Designing a nanobody against a Variovorax antibiotic biosynthesis monooxygenase

A valine on a helix of the target, an antibiotic biosynthesis monooxygenase from Variovorax, lies at the centre of the site, ringed by nonpolar side chains from the starting nanobody. All structures and binding effects described here are computed, and none is measured.

Target sequence: MIAVLGHIEVDPRAAERLRQLGMVLECATRAEPGCRHYAIGFDAQVAGRAWLSELWDDDGALQAHFETPHMKEFRACLAALPGLAVDATRYRVEAGEVLVRRGHRT

Starting nanobody: QVQLQESGGGLVQAGGSLRLSCAASGSSISNKVAGWYRQAPGKQREFVAISLPEIIIYAGSVKGRFTISRDNAKNTVYLQMNSLEPEDTAVYYCNVFEDEKAYWGQGTQVTVSA

Predicted complex (target, then binder):
């Protein structure tokens, strides 16, 4: 399994635009083969800071993700946002175990 | 929960047009992410278009030819497909995200003949 952790920074005035782009990207990416988890979360205190949380079946699935049309379009839209900085790191992981699962939504 | 039914597929000659419809029931789609995907024989399902009310993203291969739109009064998402090419032949699926889960229709076949 491949985990990806990282963040995206934009000028705080572009934070809402980043949020909208992130929602669309999440939905498109979660439909990809080999995507186990994909989320873009927003920092509670720093406007314009978003956190990346991803889990993929393998390196092949992650590589295919980078080549998708929606990632190509997302990168183009992102590059137009003021103050853009992106950092993301891939981690090779063997397995995951549930530590806590409480409550449910219906 | 949202339930989806696509319609409007069929056989069309290259250069022609089709309009696909995705009728939603069980929930309103007015503030939800909705999209169109397609799957050609022997290929994985691929992204075509996806929208939130004020944001639309298209796959590069359909940009300028396809238009996603909504009619909130009819709770329906559309895909207008113009200048169709044989490479557009596929089963087209719509989806809607509700409660962080994607809901899919059953698909509609589009066949573009040379």
């Amino acid at each position: 399994m491949i985990a990806v952790l990282g963040h995206i920074e934009v000028d705080p005035r572009a934070a809402e635009r980043l949020r909208q782009l992130g929602m669309v990207l999440e939905c498109a990416t979660r439909a990809e083969p080999g995507c186990r988890h994909y989320a873009i979360g927003f920092d509670a205190q720093v406007a314009g800071r978003a956190w990346l949380s991803e889990l993929w079946d393998d390196d092949g699935a992650l590589q295919a993700h980078f080549e998708t049309p929606h990632m190509k379009e997302f990168r183009a839209c992102l590059a137009a946002l003021p103050g853009l900085a992106v950092d993301a790191t891939r981690y090779r992981v063997e397995a995951g175990e549930v530590l806590v699962r409480r409550g449910h939504r219906t | 929960q949202v339930q989806l039914q696509e319609s409007g597929g069929g056989l069309v000659q290259a250069g022609g047009s089709l309009r696909l419809s995705c009728a939603a029931s069980g929930s309103s789609i007015s503030n939800k992410v909705a999209g169109w995907y397609r799957q050609a024989p022997g290929k994985q399902r691929e992204f075509v278009a996806i929208s939130l009310p004020e944001i639309i993203i298209y796959a590069g291969s359909v940009k300028g030819r396809f238009t996603i739109s909504r009619d909130n009064a009819k709770n329906t998402v559309y895909l207008q497909m113009n200048s169709l090419e044989p490479e557009d032949t596929a089963v087209y699926y719509c989806n809607v995200f509700e409660d962080e889960k994607a809901y899919w229709g059953q698909g509609t076949q589009v066949t573009v003949s040379a």

Numbering is sequential along each chain and follows no antibody scheme. The binder's CDR2 surrounds target Val24 with Ile50, Leu52, Ile55 and Ile57, while Val33 of CDR1 and Phe97 of CDR3 meet target Cys27. Framework residues Phe47 and Lys63 reach a neighbouring target helix that carries Pro69, His70 and Glu73. Each mutant is made from, and compared with, the best design so far, called the template.

For Ile55 to Thr in CDR2, the predicted verdict on binding is unfavorable. The isoleucine lies against target Arg17, Gln20, Leu21 and Val24, whereas the mutant cannot be placed reliably on the target. Threonine is shorter and more polar, and probably covers this stretch of helix poorly.

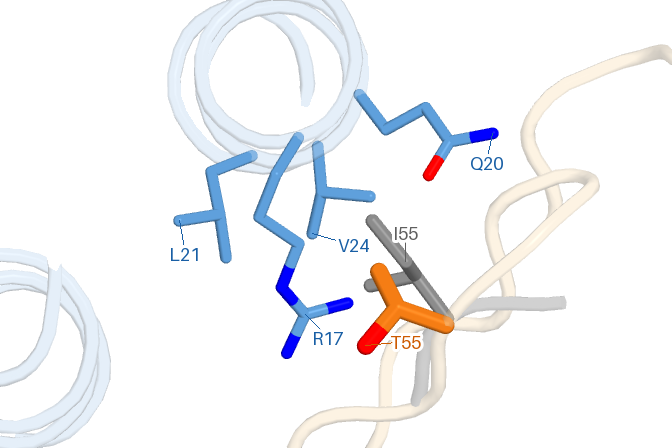
Ile55 to Thr, overlaid on the template, with the old side chain gray, the new one orange, and target Arg17, Gln20, Leu21 and Val24 blue. These views use one predicted model apiece and draw its polar contacts as dashes; the text follows the consensus of the predictions, so the two can differ.

For the Val33 to Ser mutant in CDR1, computed binding deteriorates. Valine rests on target Met23 and Cys27, and with serine the binding arrangement becomes uncertain. A small hydroxyl side chain is presumably a poor partner for these nonpolar, sulfur-containing residues.

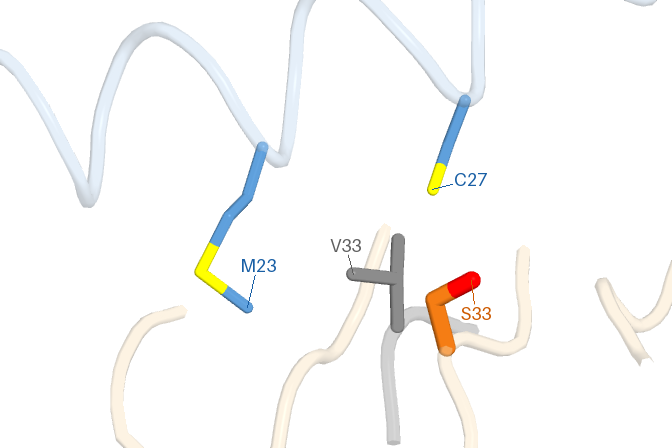
Val33 to Ser beside target Met23 and Cys27.

The mutant combining Ile50 to Arg in CDR2 with Phe97 to Trp in CDR3 is predicted to bind worse than the template. Ile50 contacts target Val24, Cys27 and Ala28, and Phe97 contacts target Cys27 and Arg30, but the mutant yields no dependable complex. A buried charge or an oversized ring could be responsible, and the pair does not separate them.

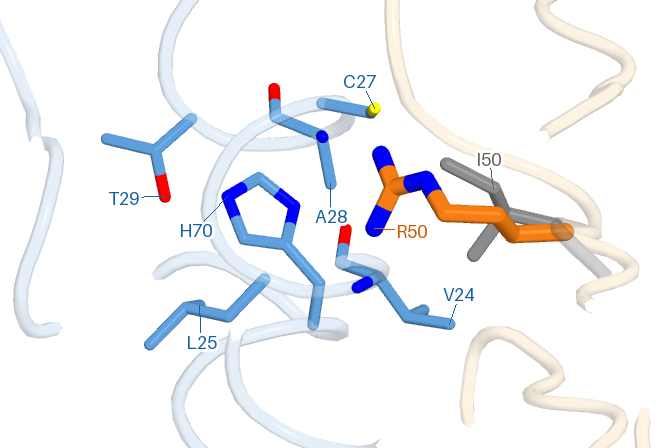
Ile50 to Arg, overlaid on the template, near target Val24, Cys27 and Ala28.

Following Ile57 to Glu in CDR2 and Phe97 to Leu in CDR3, the modelled complex shows impaired binding. Ile57 sits against target Val24 and Glu73, and the mutant's contacts cannot be assigned. Repulsion between the new glutamate and target Glu73 is plausible, although the loss of the binder's Phe97 ring may also count.

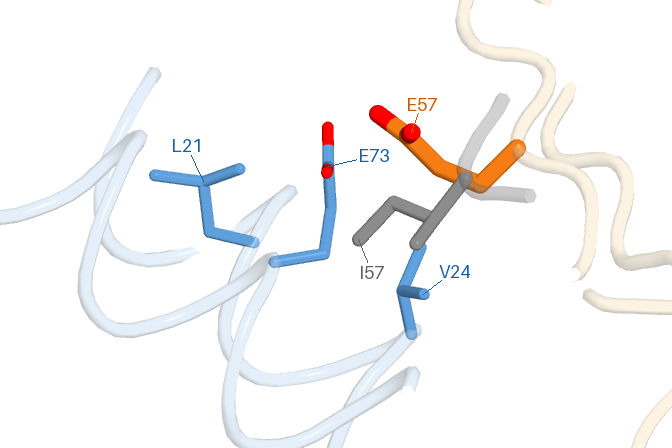
Ile57 to Glu near target Leu21, Val24 and Glu73.

With Ile57 to Phe, the predicted interaction is greatly reinforced. The ring keeps the contacts with target Val24 and Glu73 and adds Leu21, His70 and Phe74, while binder Val33 now also reaches target Val24. A large, flat, nonpolar side chain appears to fill the groove between the helices more fully than isoleucine. This mutant becomes the template.

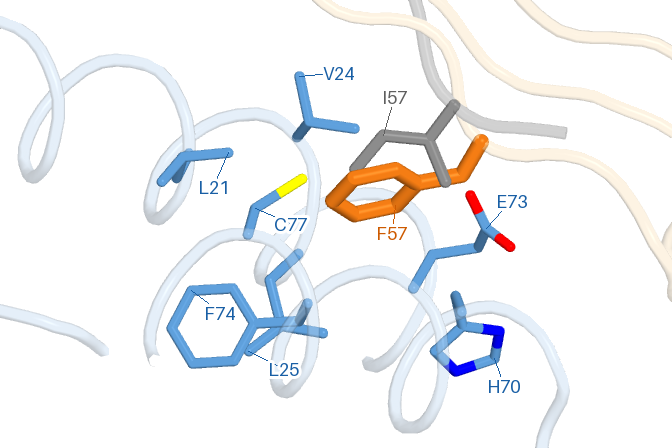
Ile57 to Phe among target Leu21, Val24, His70, Glu73 and Phe74.

For Asp99 to Trp in CDR3, the computed verdict is neutral. Neither side chain holds a lasting contact with the target, which probably explains why so large a chemical change matters so little. The template keeps Asp99.

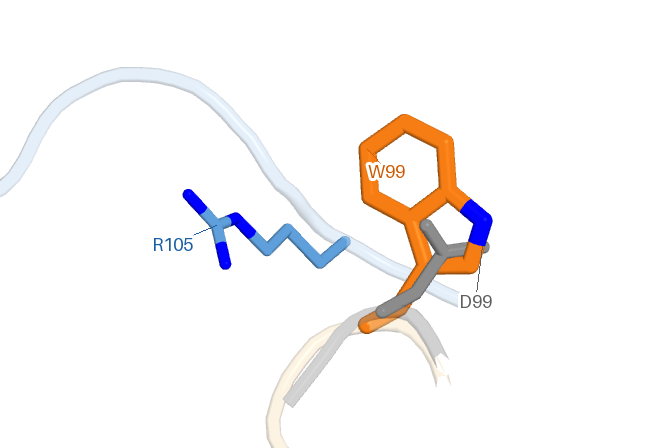
Asp99 to Trp, shown with target Arg105.

For the Glu54 to Leu mutant in CDR2, binding is expected to deteriorate sharply. Glutamate only grazes target Arg17 and Gln20, and leucine grazes Arg17 alone. Elsewhere, binder Glu100 gains a salt bridge to target Arg105. Removing a negative charge near target Arg17 may be costly, but the contacts do not explain so large a loss.

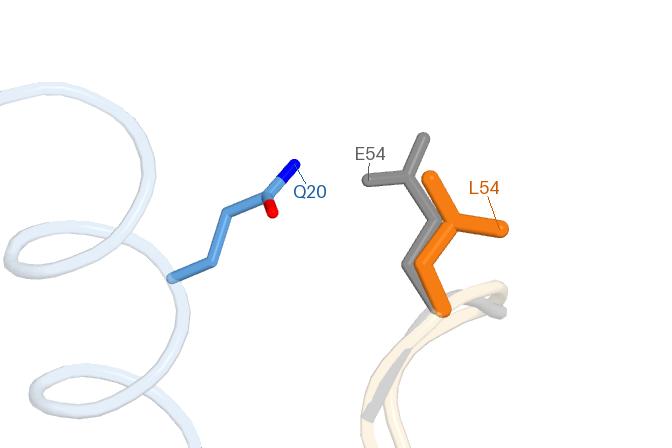
Glu54 to Leu near target Gln20.

The Phe57 to Leu mutant is judged far worse than the template in predicted binding. Where phenylalanine spans both target helices, leucine leaves the nanobody without a well-defined position. Since leucine is also nonpolar, the groove seems to select for size and shape too.

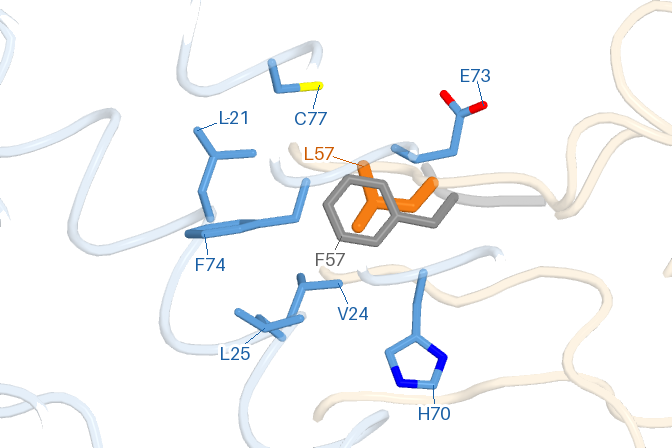
Phe57 to Leu among target Leu21, Val24, His70, Glu73 and Phe74.

Following Phe57 to His, modelled binding is severely impaired. No trustworthy arrangement replaces the phenyl ring's contacts in the groove. Histidine is aromatic but smaller and more polar, which suggests that a flat ring alone is insufficient beside target Val24 and Phe74.

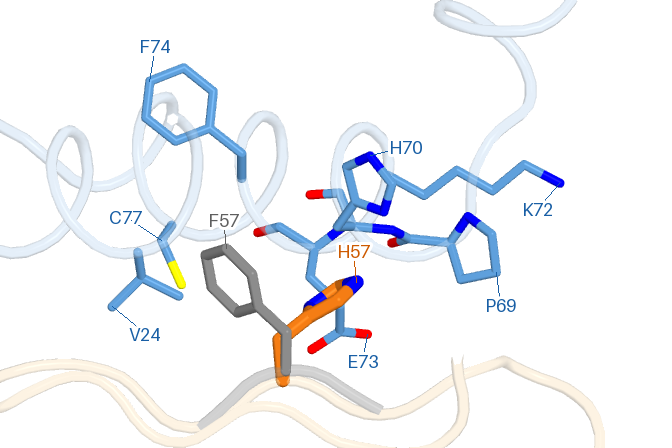
Phe57 to His, overlaid on the template, near target Val24, His70, Glu73 and Phe74.

With Leu52 to Tyr and Tyr58 to Trp, both in CDR2, the predicted interaction is essentially undisturbed. Tyr52 covers target Gln20, Met23 and Val24 just as leucine does. Tyr58 only brushes target Pro69 and Glu73, whereas Trp58 makes a backbone hydrogen bond to Glu73. The added bulk brings no evident net benefit, and neither mutation is kept.

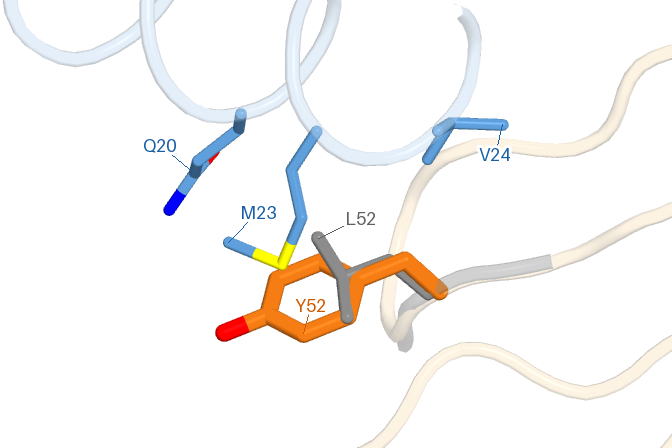
Leu52 to Tyr beside target Gln20, Met23 and Val24.

For Phe57 to Pro, the computed verdict is strongly unfavorable. The ring that reaches between the target helices is gone, and no convincing complex emerges. Proline is probably too short for the groove and may also distort the binder's backbone.

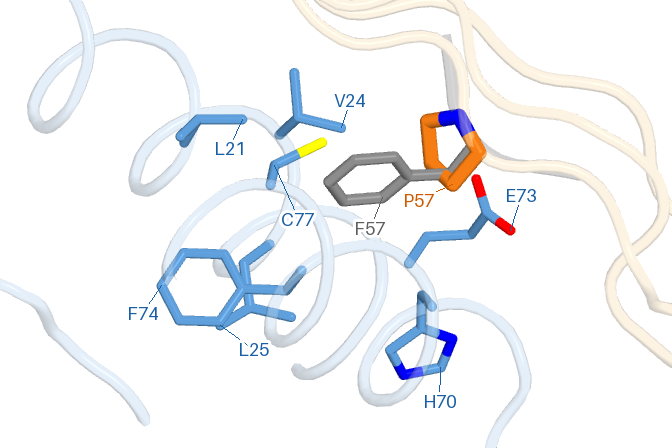
Phe57 to Pro, overlaid on the template, near target Leu21, Val24, His70 and Phe74.

For the mutant carrying Phe57 to Met and Phe97 to Ile, predicted binding deteriorates greatly. In the template, Phe57 occupies the groove and Phe97 touches target Cys27, but the mutant's placement is unresolved. Flexible methionine may be a poor substitute for a rigid ring, though neither mutation is tested alone.

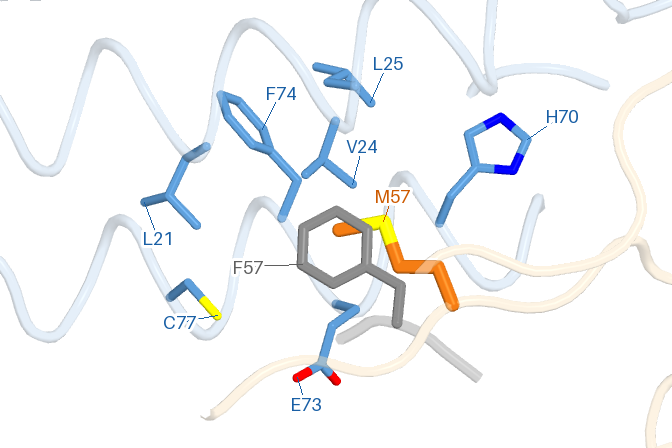
Phe57 to Met among target Leu21, Val24, His70, Glu73 and Phe74.

Set against the template, the Leu52 to Pro mutant is computed to bind far worse. Leucine lies across target Gln20, Met23 and Val24, and with proline no clear binding mode is found. Tyrosine appears tolerated here, so the likely problem is proline's short reach or its constraint on the CDR2 backbone.

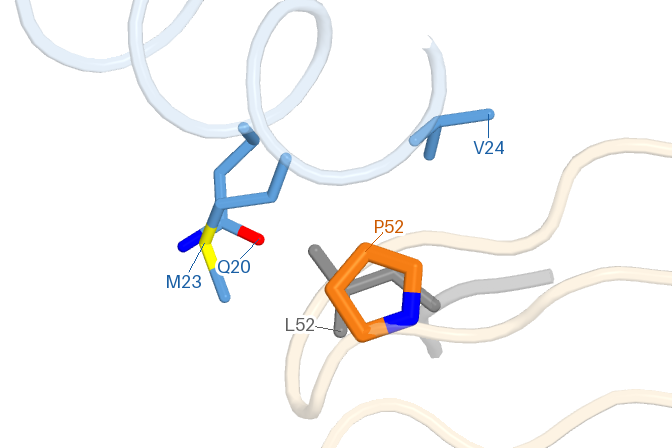
Leu52 to Pro beside target Gln20, Met23 and Val24.

Following Tyr58 to Arg, the complex shows impaired binding in the prediction. Both side chains make only glancing contact with target Pro69 and Glu73, so the contacts leave this result unexplained.

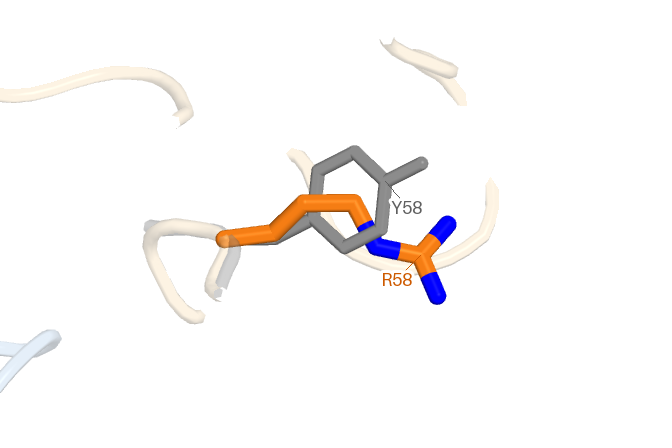
Tyr58 to Arg, with no target residue close enough to be drawn.

Owing to Pro53 to Phe in CDR2, the modelled interaction is reinforced. Proline has no persistent target contact, whereas phenylalanine leans on target Gln20, and neighbouring binder Glu54 gains a salt bridge to target Arg17. The ring adds contact surface, and removing proline may let the loop settle more favorably. This mutant becomes the template.

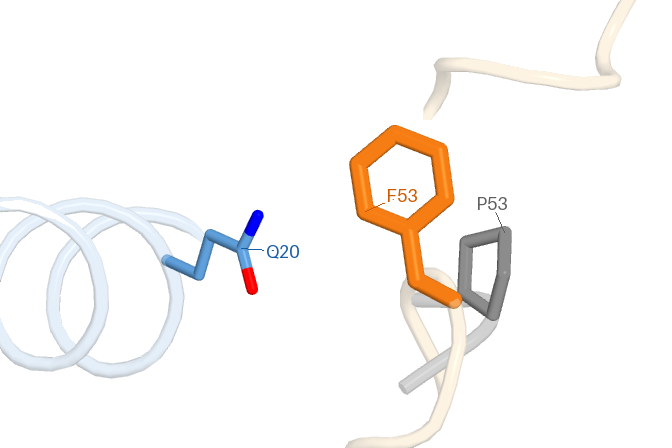
Pro53 to Phe beside target Gln20.

For Val33 to Pro in CDR1 together with Glu100 to Arg in CDR3, the predicted verdict is favorable. Proline keeps valine's contacts with target Met23, Val24 and Cys27. Glu100 scarcely reaches target Arg30, but Arg100 lies along target Glu26 and forms a salt bridge with it. It also makes a backbone hydrogen bond to target Arg30 and a hydrogen bond to the backbone of target Ile40.

Elsewhere, binder Gln44 gains contact with the target's own Pro33, binder Phe57 reaches target Cys77, and target Ala28 exchanges binder Ile50 for Phe47. Charge complementarity is an attractive explanation, but neither mutation can be credited separately. Both pass into the template.

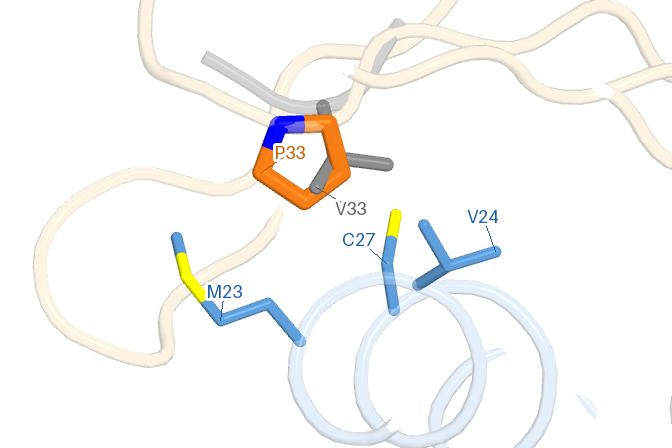
Val33 to Pro beside target Met23, Val24 and Cys27.

For the mutant with Phe57 to Ile and Arg100 to Gly, binding is expected to deteriorate severely. Isoleucine touches target Pro69, His70 and Glu73 but gives up Val24, Phe74 and Cys77. Glycine retains only the backbone hydrogen bond to target Arg30. Binder Phe47 also loses target Ala28 and His70, and binder Trp104 loses target Ala31. Both the emptier groove and the missing salt bridge may contribute.

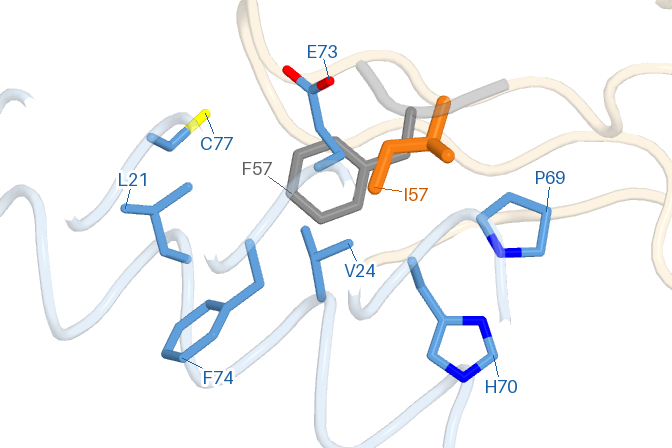
Phe57 to Ile among target Val24, Pro69, His70, Glu73, Phe74 and Cys77.

The Phe97 to Met mutant is judged about equivalent to the template in computed binding. Both side chains contact target Glu26, Cys27 and Arg30, suggesting that a long nonpolar chain can stand in for the ring here. The template keeps Phe97.

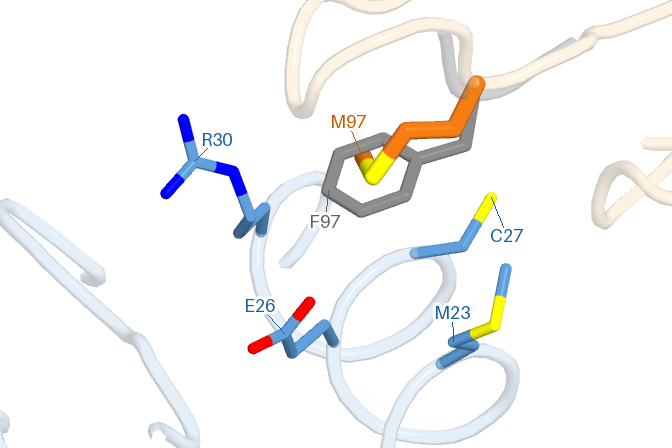
Phe97 to Met near target Met23, Glu26, Cys27 and Arg30.

Following Ala59 to Phe in CDR2, predicted binding is greatly impaired. Either residue touches target Pro69, but in the mutant binder Phe47 loses target Ala28 and His70, and binder Trp104 loses target Ala31. The larger side chain may act as a wedge that lifts the framework away. Ala59 is retained.

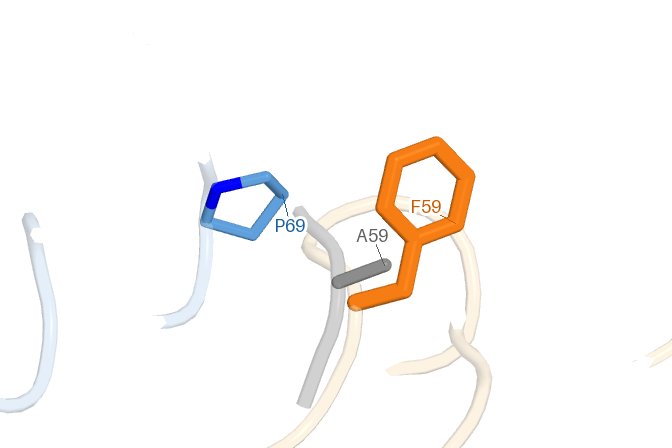
Ala59 to Phe beside target Pro69.

The best design overall carries Val33 to Pro, Pro53 to Phe, Ile57 to Phe and Glu100 to Arg. It is predicted to bind far better than the starting nanobody, and its interface is modelled with confidence.

Final nanobody: QVQLQESGGGLVQAGGSLRLSCAASGSSISNKPAGWYRQAPGKQREFVAISLFEIIFYAGSVKGRFTISRDNAKNTVYLQMNSLEPEDTAVYYCNVFEDRKAYWGQGTQVTVSA

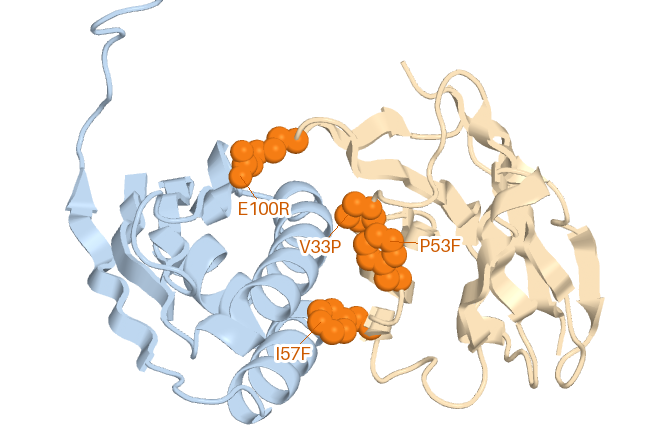
The final complex, with the target pale blue, the binder pale orange, and side chains that differ from the start as orange spheres.

Against this target, the predictions favor above all a phenylalanine at binder position 57, between the helices bearing target Val24 and Phe74. Isoleucine, leucine, histidine and proline all fare far worse there. Around it, they favor nonpolar cover for the helix from target Arg17 to Cys27, supplied by binder Ile50, Leu52, Phe53 and Ile55, proline or valine at 33, and phenylalanine or methionine at 97.

At the rim, the favored design pairs binder Glu54 with target Arg17, binder Lys63 with target Glu73, and binder Arg100 with target Glu26, although the arginine's predicted benefit is seen only alongside binder Pro33. The predictions argue against small polar residues at binder positions 33 and 55, proline at 52, leucine at 54 and arginine at 58. At position 59 they prefer alanine to a bulky ring, probably because it lets the framework stay against the target.